A phenylalanine on a helix, with a methionine about a turn away, marked out this site on the DUF1508 domain-containing protein of Pseudarthrobacter enclensis. The binder was a 93-residue helical miniprotein. All structures and effects on binding came from computer predictions, not measurements.

Target sequence: MAGHFELVPEPNKEFRVELVDGRGNVIATSIPFEDSTAAVAAISAFRSMAAVAPIRDNTGAAPGPRTRKPRQ

Starting binder: SSLSEEEKLELYALLFVDAGPGEREARESPEVRALERELASLIRRLARRPDERLRRRARELNLELYRRYNGEPPPDPEGYFRRMREIIERIAA

A model of the two together, with the target as the first chain:
Amino acid sequence: MAGHFELVPEPNKEFRVELVDGRGNVIATSIPFEDSTAAVAAISAFRSMAAVAPIRDNTGAAPGPRTRKPRQ
Amino acid sequence: SSLSEEEKLELYALLFVDAGPGEREARESPEVRALERELASLIRRLARRPDERLRRRARELNLELYRRYNGEPPPDPEGYFRRMREIIERIAA
Repeated sequence: MAGHFELVPEPNKEFRVELVDGRGNVIATSIPFEDSTAAVAAISAFRSMAAVAPIRDNTGAAPGPRTRKPRQ
Repeated sequence: SSLSEEEKLELYALLFVDAGPGEREARESPEVRALERELASLIRRLARRPDERLRRRARELNLELYRRYNGEPPPDPEGYFRRMREIIERIAA
């Protein structure tokens, strides 16, 4: 399974976002957000930024041109 | 219209800190909580308007939180920031 963001509640009614790798390990955690709406907005901003591919590559909507092409 | 997508990614990536074995205990500290709130405030301000002095401060706060969570600073701060941006970019895709 690929990595993902996880929304995690905190005891004082705050929320954090965790970066979870494909093995299920928490590799990073965010600073706290005041509520879940703020946390979701931050995640949505990341997804919007990753979806903006500057080059028209027909192989997929990867964030930015990333295929290092050693064959030519 | 003020920030490029790369600048936004770099900025929002500063909301994240590598998870370390001492992070949960560190987060209970009032000093750490204050640093977290200051960083959140700086990120909100920077999202509206670029400011190099505030960006430098936000990066310093992120690294201090890293130290508090992990017990030591990252050995290569620029490499650490680059790795964080790359991870977020891949997960978000």

Every mutation was made in the binder. Each design was compared with the parent sequence, the best found up to that point, and replaced it only if it did better.

## Design 1: Asp18

The mutation p.Asp18Val replaced a loop aspartate that only grazed target Ile27 and Ala28. Predicted binding was essentially unchanged. Valine grazed the same residues, so this hydrophobic side chain apparently found little to bury.

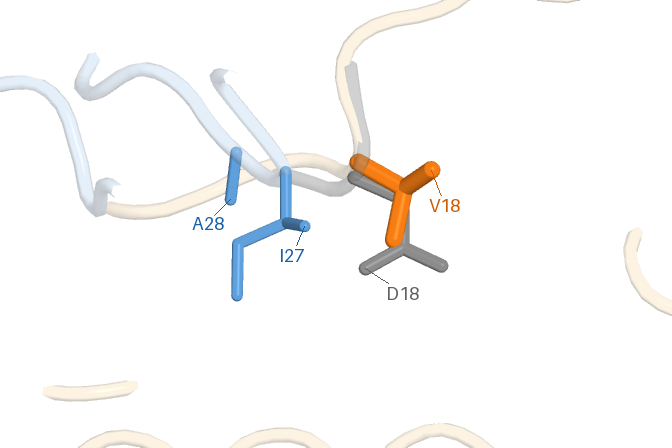
The p.Asp18Val mutation beside target Ile27 and Ala28, with the old side chain gray, the new one orange and target residues blue. Only one of the repeated predictions is pictured each time, with dashes for its possible hydrogen bonds; some don't hold up in repeat predictions, and the text doesn't count them.

## Design 2: Val17, Ala19 and Arg33

This design combined p.Val17Leu, p.Ala19Trp and p.Arg33Thr. Loop residues Val17 and Ala19 had made backbone hydrogen bonds to target Thr29 and Ile27, respectively, while Arg33 formed a salt bridge with target Glu14. The calculation strongly disfavored the combination. No reliable bound arrangement emerged. Larger side chains may have disturbed the loop's pairing with the target strand, but no single mutation could be blamed.

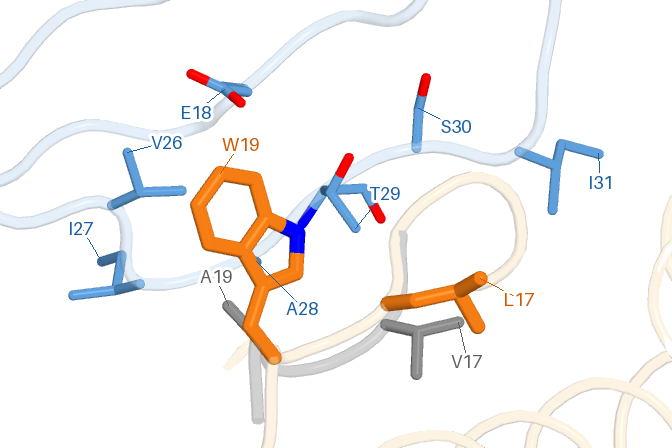
The p.Ala19Trp and p.Val17Leu mutations, laid onto the earlier pose, near target Val26 through Ile31.

## Design 3: Tyr12, Leu39 and Ile88

Here p.Tyr12Ile, p.Leu39Tyr and p.Ile88Leu came together. Tyr12 had rested on target Ala45, Phe46 and Met49, Leu39 on target Ile31, and Ile88 on target Leu19 and Phe46. The set was expected to hurt. Ile12 no longer reached target Ala45, Tyr39 kept its partner, and Leu88 added target Phe5. Losing the broad ring at position 12 was one possible cause among the three.

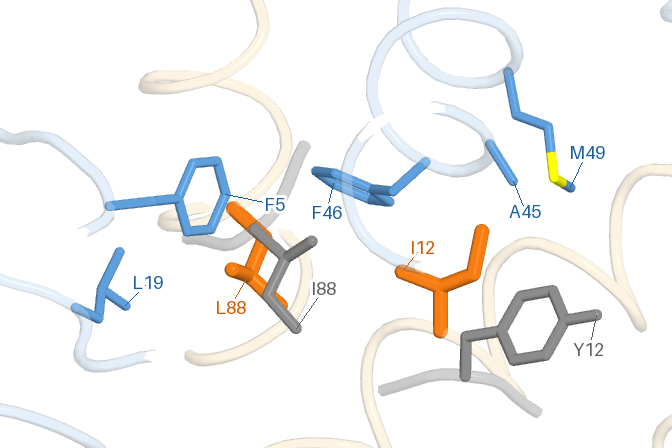
The p.Tyr12Ile and p.Ile88Leu mutations with target Phe5, Leu19, Ala45, Phe46 and Met49.

## Design 4: Glu23

In the second helix, p.Glu23Phe replaced a glutamate that brushed target Thr29. The calculation was indifferent. The ring packed against target Val26 and Thr29, but binder Ile87 lost touch with target Ile27, perhaps offsetting the gain.

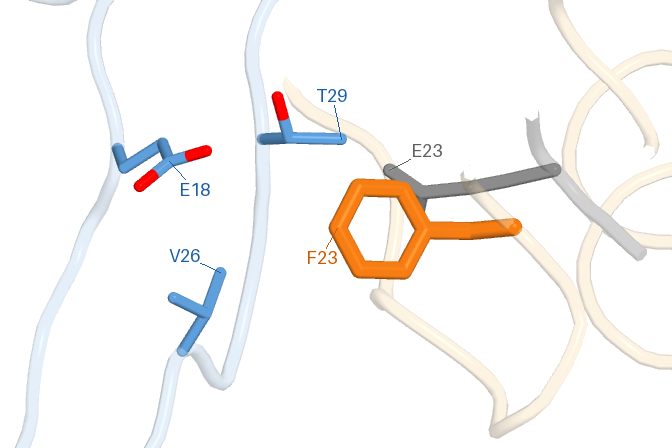
The p.Glu23Phe mutation near target Glu18, Val26 and Thr29.

## Design 5: Ile91

Ile91, in the last helix, lay against target Gly3, His4, Phe5 and Leu19 before p.Ile91Leu. The mutation was expected neither to help nor to hurt. Leucine let go of target Leu19 but kept the rest, suggesting that the exact branching mattered little.

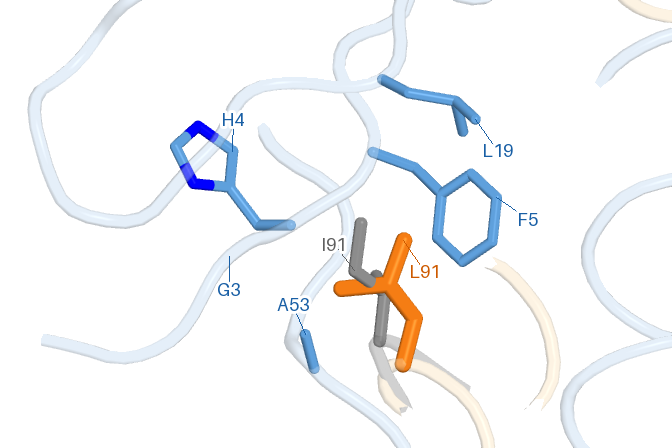
The p.Ile91Leu mutation with target Gly3, His4, Phe5 and Leu19, the old binder laid onto the new pose.

## Design 6: Lys8

The mutation p.Lys8Asn shortened a first-helix side chain that leaned on target Met49. Computed binding stayed about level. Asparagine scarcely reached the methionine, so the lysine's contact had probably contributed little.

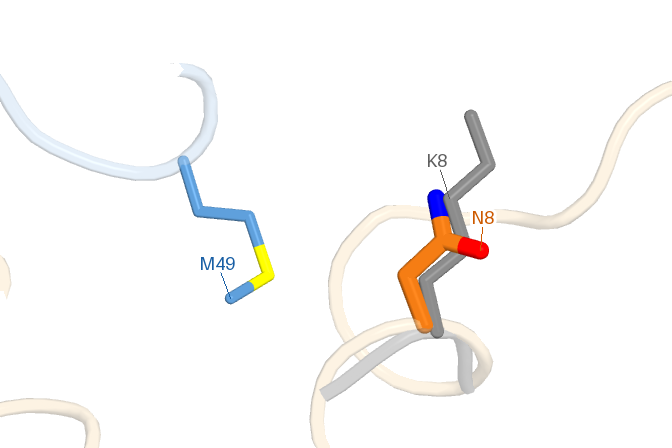
The p.Lys8Asn mutation beside target Met49, the old binder laid onto the new pose.

## Design 7: Phe16

With p.Phe16Tyr, a hydroxyl was added to the loop ring that sat among target Val17, Leu19, Thr29, Ser30 and Phe46. The calculation showed no preference. Tyrosine traded target Thr29 and Phe46 for Phe5, implying that the pocket could accommodate a similar ring with some adjustment.

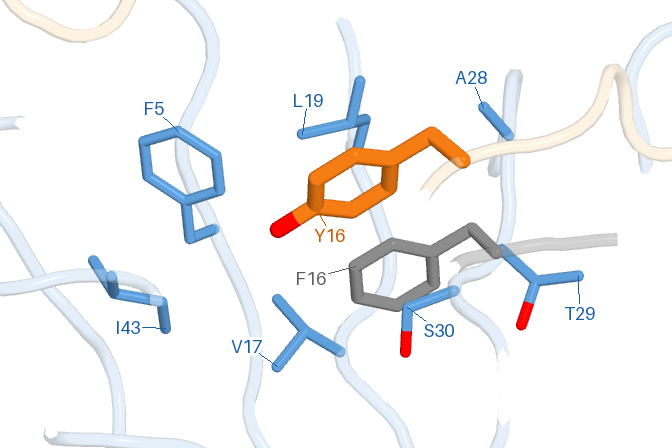
The p.Phe16Tyr mutation among target Phe5, Val17, Leu19, Thr29 and Ser30.

## Design 8: Ala13

Ala13 of the first helix made only glancing contact with target Phe46 before p.Ala13Arg. No appreciable effect was predicted. Arginine was just as marginal, its charged end presumably staying in solvent.

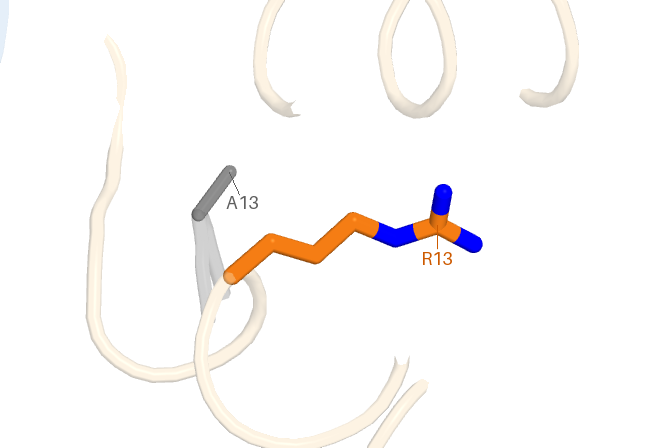
The p.Ala13Arg mutation, with no target residue close enough to be drawn.

## Design 9: Arg33

The mutation p.Arg33Gln removed a third-helix charge that paired with target Glu14 but also sat near target Arg16. The calculation rated it about equal to the parent sequence. Glutamine made no lasting contact. Attraction and repulsion may have been lost together, and a new salt bridge from binder Arg27 to target Glu10 may have compensated.

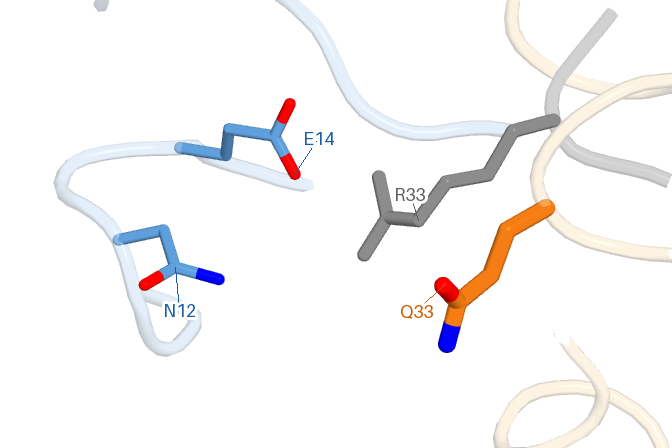
The p.Arg33Gln mutation near target Asn12 and Glu14.

## Design 10: Ile88

In the last helix, p.Ile88Ser put a small polar residue where isoleucine had packed on target Leu19 and Phe46. This was expected to hurt. Serine held neither partner, and binder Met84 also came away from target Ala28. The likely cost was leaving a hydrophobic patch poorly covered.

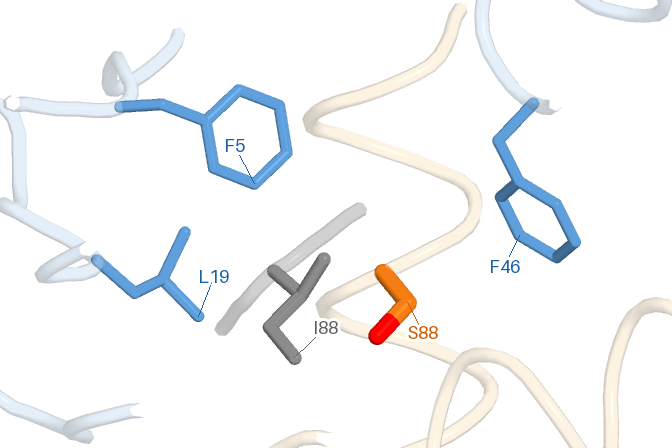
The p.Ile88Ser mutation facing target Phe5, Leu19 and Phe46.

## Design 11: Glu36

Glu36, in the third helix, formed a salt bridge with target Arg16 and lay against target Ile31 and Pro32. Its replacement, p.Glu36Met, was neutral in the calculation. Methionine kept the packing without the charge pair, suggesting that this salt bridge was dispensable.

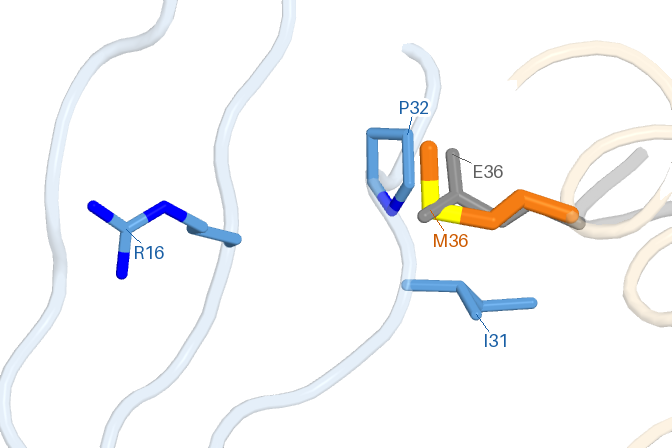
The p.Glu36Met mutation with target Arg16, Ile31 and Pro32.

## Design 12: Leu9

The mutation p.Leu9Phe enlarged a first-helix residue that only skimmed target Phe46 and Met49. It was favored by the calculation, and the design became the parent sequence. The ring packed against both residues, while binder Ile88 gained target Phe5. Phenylalanine probably filled space that leucine had left open, and its flat face suited aromatic and sulfur-containing neighbors.

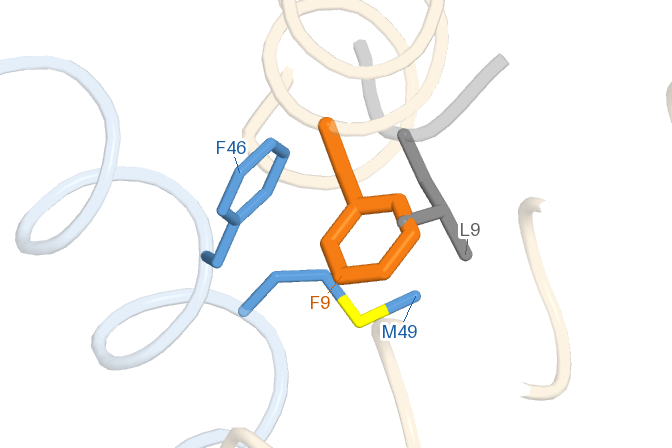
The p.Leu9Phe mutation beside target Phe46 and Met49.

## Design 13: Asp18

On the new parent sequence, p.Asp18Phe replaced the loop aspartate at the fringe of target Ile27 and Ala28. Predicted binding hardly moved. The ring settled on target Ile27, but binder Ala19 lost target Ala28 and binder Ile88 lost target Phe5. As with valine, hydrophobicity here seemed to bring no net benefit.

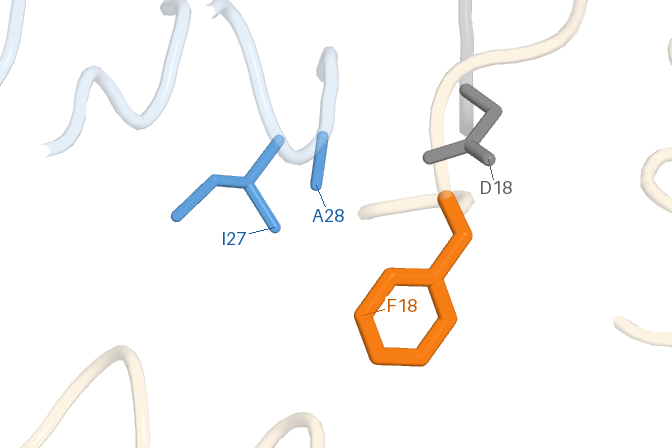
The p.Asp18Phe mutation near target Ile27 and Ala28.

## Design 14: Glu5, Asp18 and Ala19

This design joined p.Glu5Pro, p.Asp18Val and p.Ala19Pro. Glu5 had packed on target Met49, and Asp18 had grazed target Ile27 and Ala28. Ala19 had touched target Val26, Ile27 and Ala28, with a backbone hydrogen bond to that isoleucine.

The combination was expected to help, and all three mutations were carried forward. Pro5 and Val18 made only faint contacts, while Pro19 kept target Ala28 but lost the hydrogen bond, as proline has no backbone NH. These contacts did not explain the gain. The prolines might have stiffened the first helix's start and the loop, but neither was tested alone.

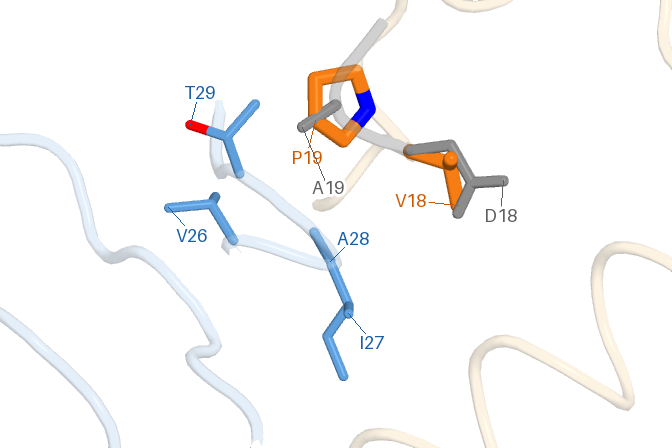
The p.Ala19Pro and p.Asp18Val mutations along target Val26, Ile27, Ala28 and Thr29.

## Design 15: Phe16

With p.Phe16Trp, a double ring replaced the phenylalanine enclosed by target Val17, Leu19, Thr29, Ser30 and Phe46. It was expected to hurt badly. Tryptophan kept those neighbors and added target Phe5, Glu18 and Ala28, yet binder Glu6 and Ala92 lost target Met49 and Phe46, respectively. Since tyrosine had been tolerated, the bulkier ring probably overfilled the pocket and displaced the flanking helices.

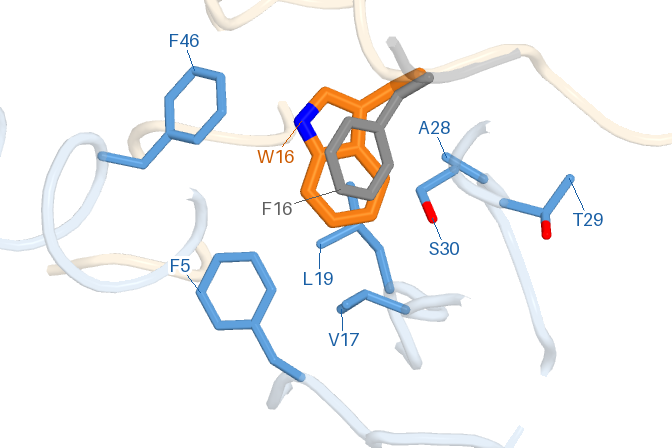
The p.Phe16Trp mutation among target Phe5, Val17, Leu19, Ala28, Thr29, Ser30 and Phe46.

## Design 16: Ala47

The mutation p.Ala47Leu altered a third-helix position with no persistent target contact. The calculation favored it, making this the next parent sequence. Leucine also stayed clear of the target, although binder Tyr12 gained target Ala41. The effect was presumably indirect, perhaps through packing within the binder.

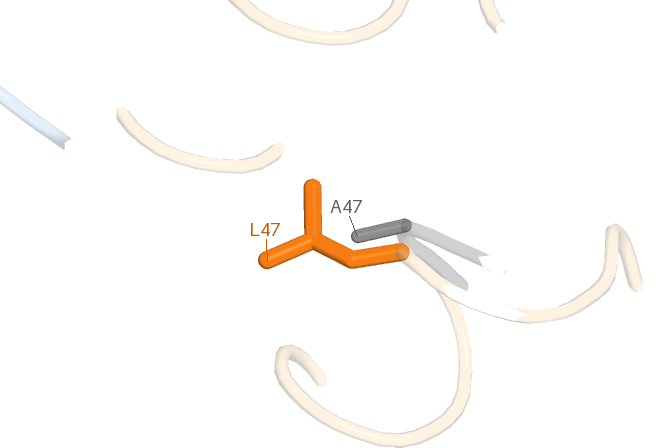
The p.Ala47Leu mutation, with no target residue close enough to be drawn.

## Design 17: Ala93

At the binder's C-terminus, p.Ala93Ser replaced an alanine that brushed target Ala50. The predicted effect was negligible. Serine made no stable contact, consistent with a chain end that contributed little.

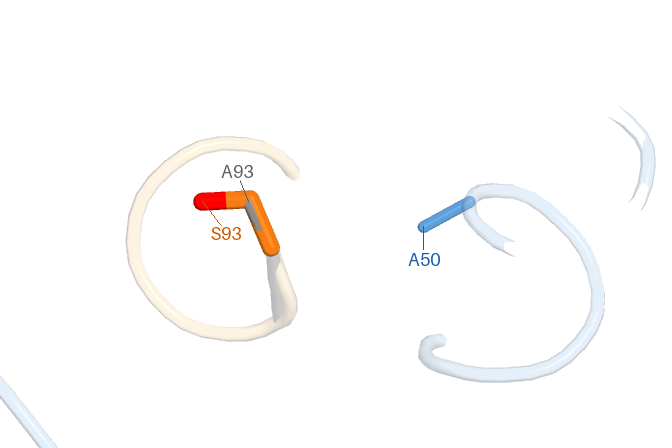
The p.Ala93Ser mutation near target Ala50.

## Design 18: Val18, Arg33 and Ile91

Here p.Val18Leu, p.Arg33Trp and p.Ile91Leu were combined. Val18 had skimmed target Ile27 and Ala28, Arg33 had paired with target Glu14, and Ile91 had covered target Gly3, His4, Phe5 and Leu19. The set was disfavored by the calculation. Leu18 only grazed target Ile27, Trp33 found no regular partner, and Leu91 lost target Gly3. Each position had tolerated a single mutation earlier, so the cause remained unclear.

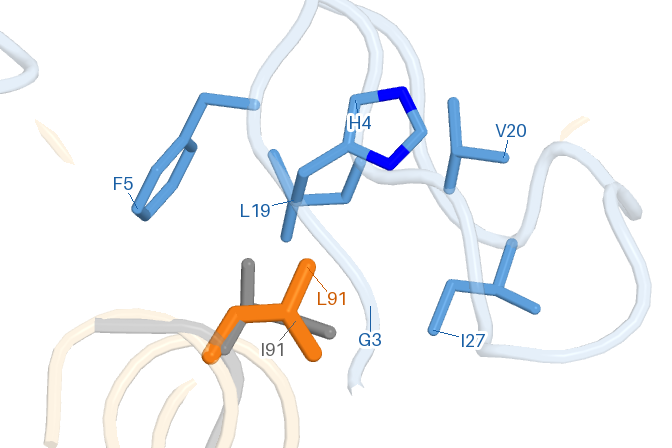
The p.Ile91Leu mutation with target Gly3, His4, Phe5, Leu19, Val20 and Ile27.

## Design 19: Ile91

The mutation p.Ile91Phe placed a ring where isoleucine met target Gly3, His4, Phe5 and Leu19. The calculation found little difference. Phenylalanine kept those contacts and extended to target Val20, Asp21 and Ile27, but binder Ile88 lost target Leu19. The ring may have merely redistributed the packing.

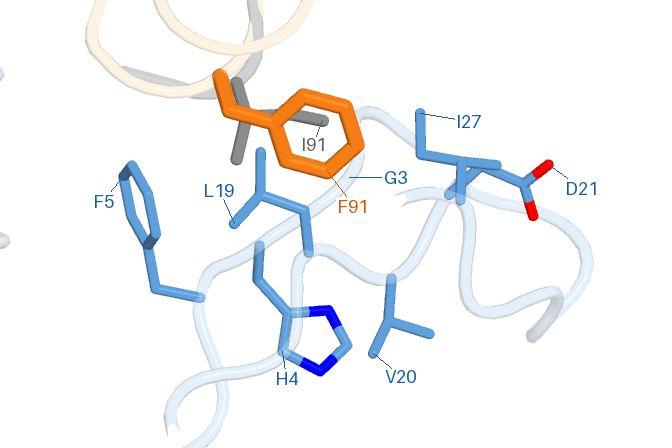
The p.Ile91Phe mutation with target Gly3, His4, Phe5, Leu19, Val20, Asp21 and Ile27.

## What the predictions favored

Design 16 was the best overall, carrying p.Glu5Pro, p.Leu9Phe, p.Asp18Val, p.Ala19Pro and p.Ala47Leu. Its interface was confidently modelled, and it was strongly favored over the starting binder.

Final binder: SSLSPEEKFELYALLFVVPGPGEREARESPEVRALERELASLIRRLLRRPDERLRRRARELNLELYRRYNGEPPPDPEGYFRRMREIIERIAA

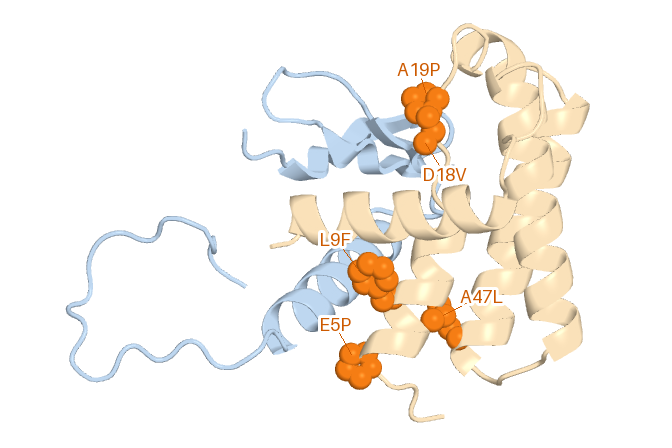
The final complex, with the target pale blue, the binder pale orange and the side chains that differ from the start as orange spheres.

The predictions favored well-fitted hydrophobic cover over target Phe46, Met49 and Leu19. On the binder, that meant phenylalanine at 9, a single aromatic ring at 16 and a hydrophobic residue such as isoleucine at 88. Position 91 accepted isoleucine, leucine or phenylalanine. Binder Tyr12 on the target helix and the backbone hydrogen bonds from binder Leu15 and Val17 to target Ile31 and Thr29 persisted, though their value was never isolated.

The prolines at binder positions 5 and 19 were favored as part of a set, and leucine at 47 on its own, despite lying off the interface. The salt bridges from binder positions 33 and 36 appeared individually optional, and extra hydrophobic contact at 18, 23 or 91 brought no computed gain. The clearest things to avoid, by these predictions, were a small polar residue at binder position 88 and tryptophan at 16.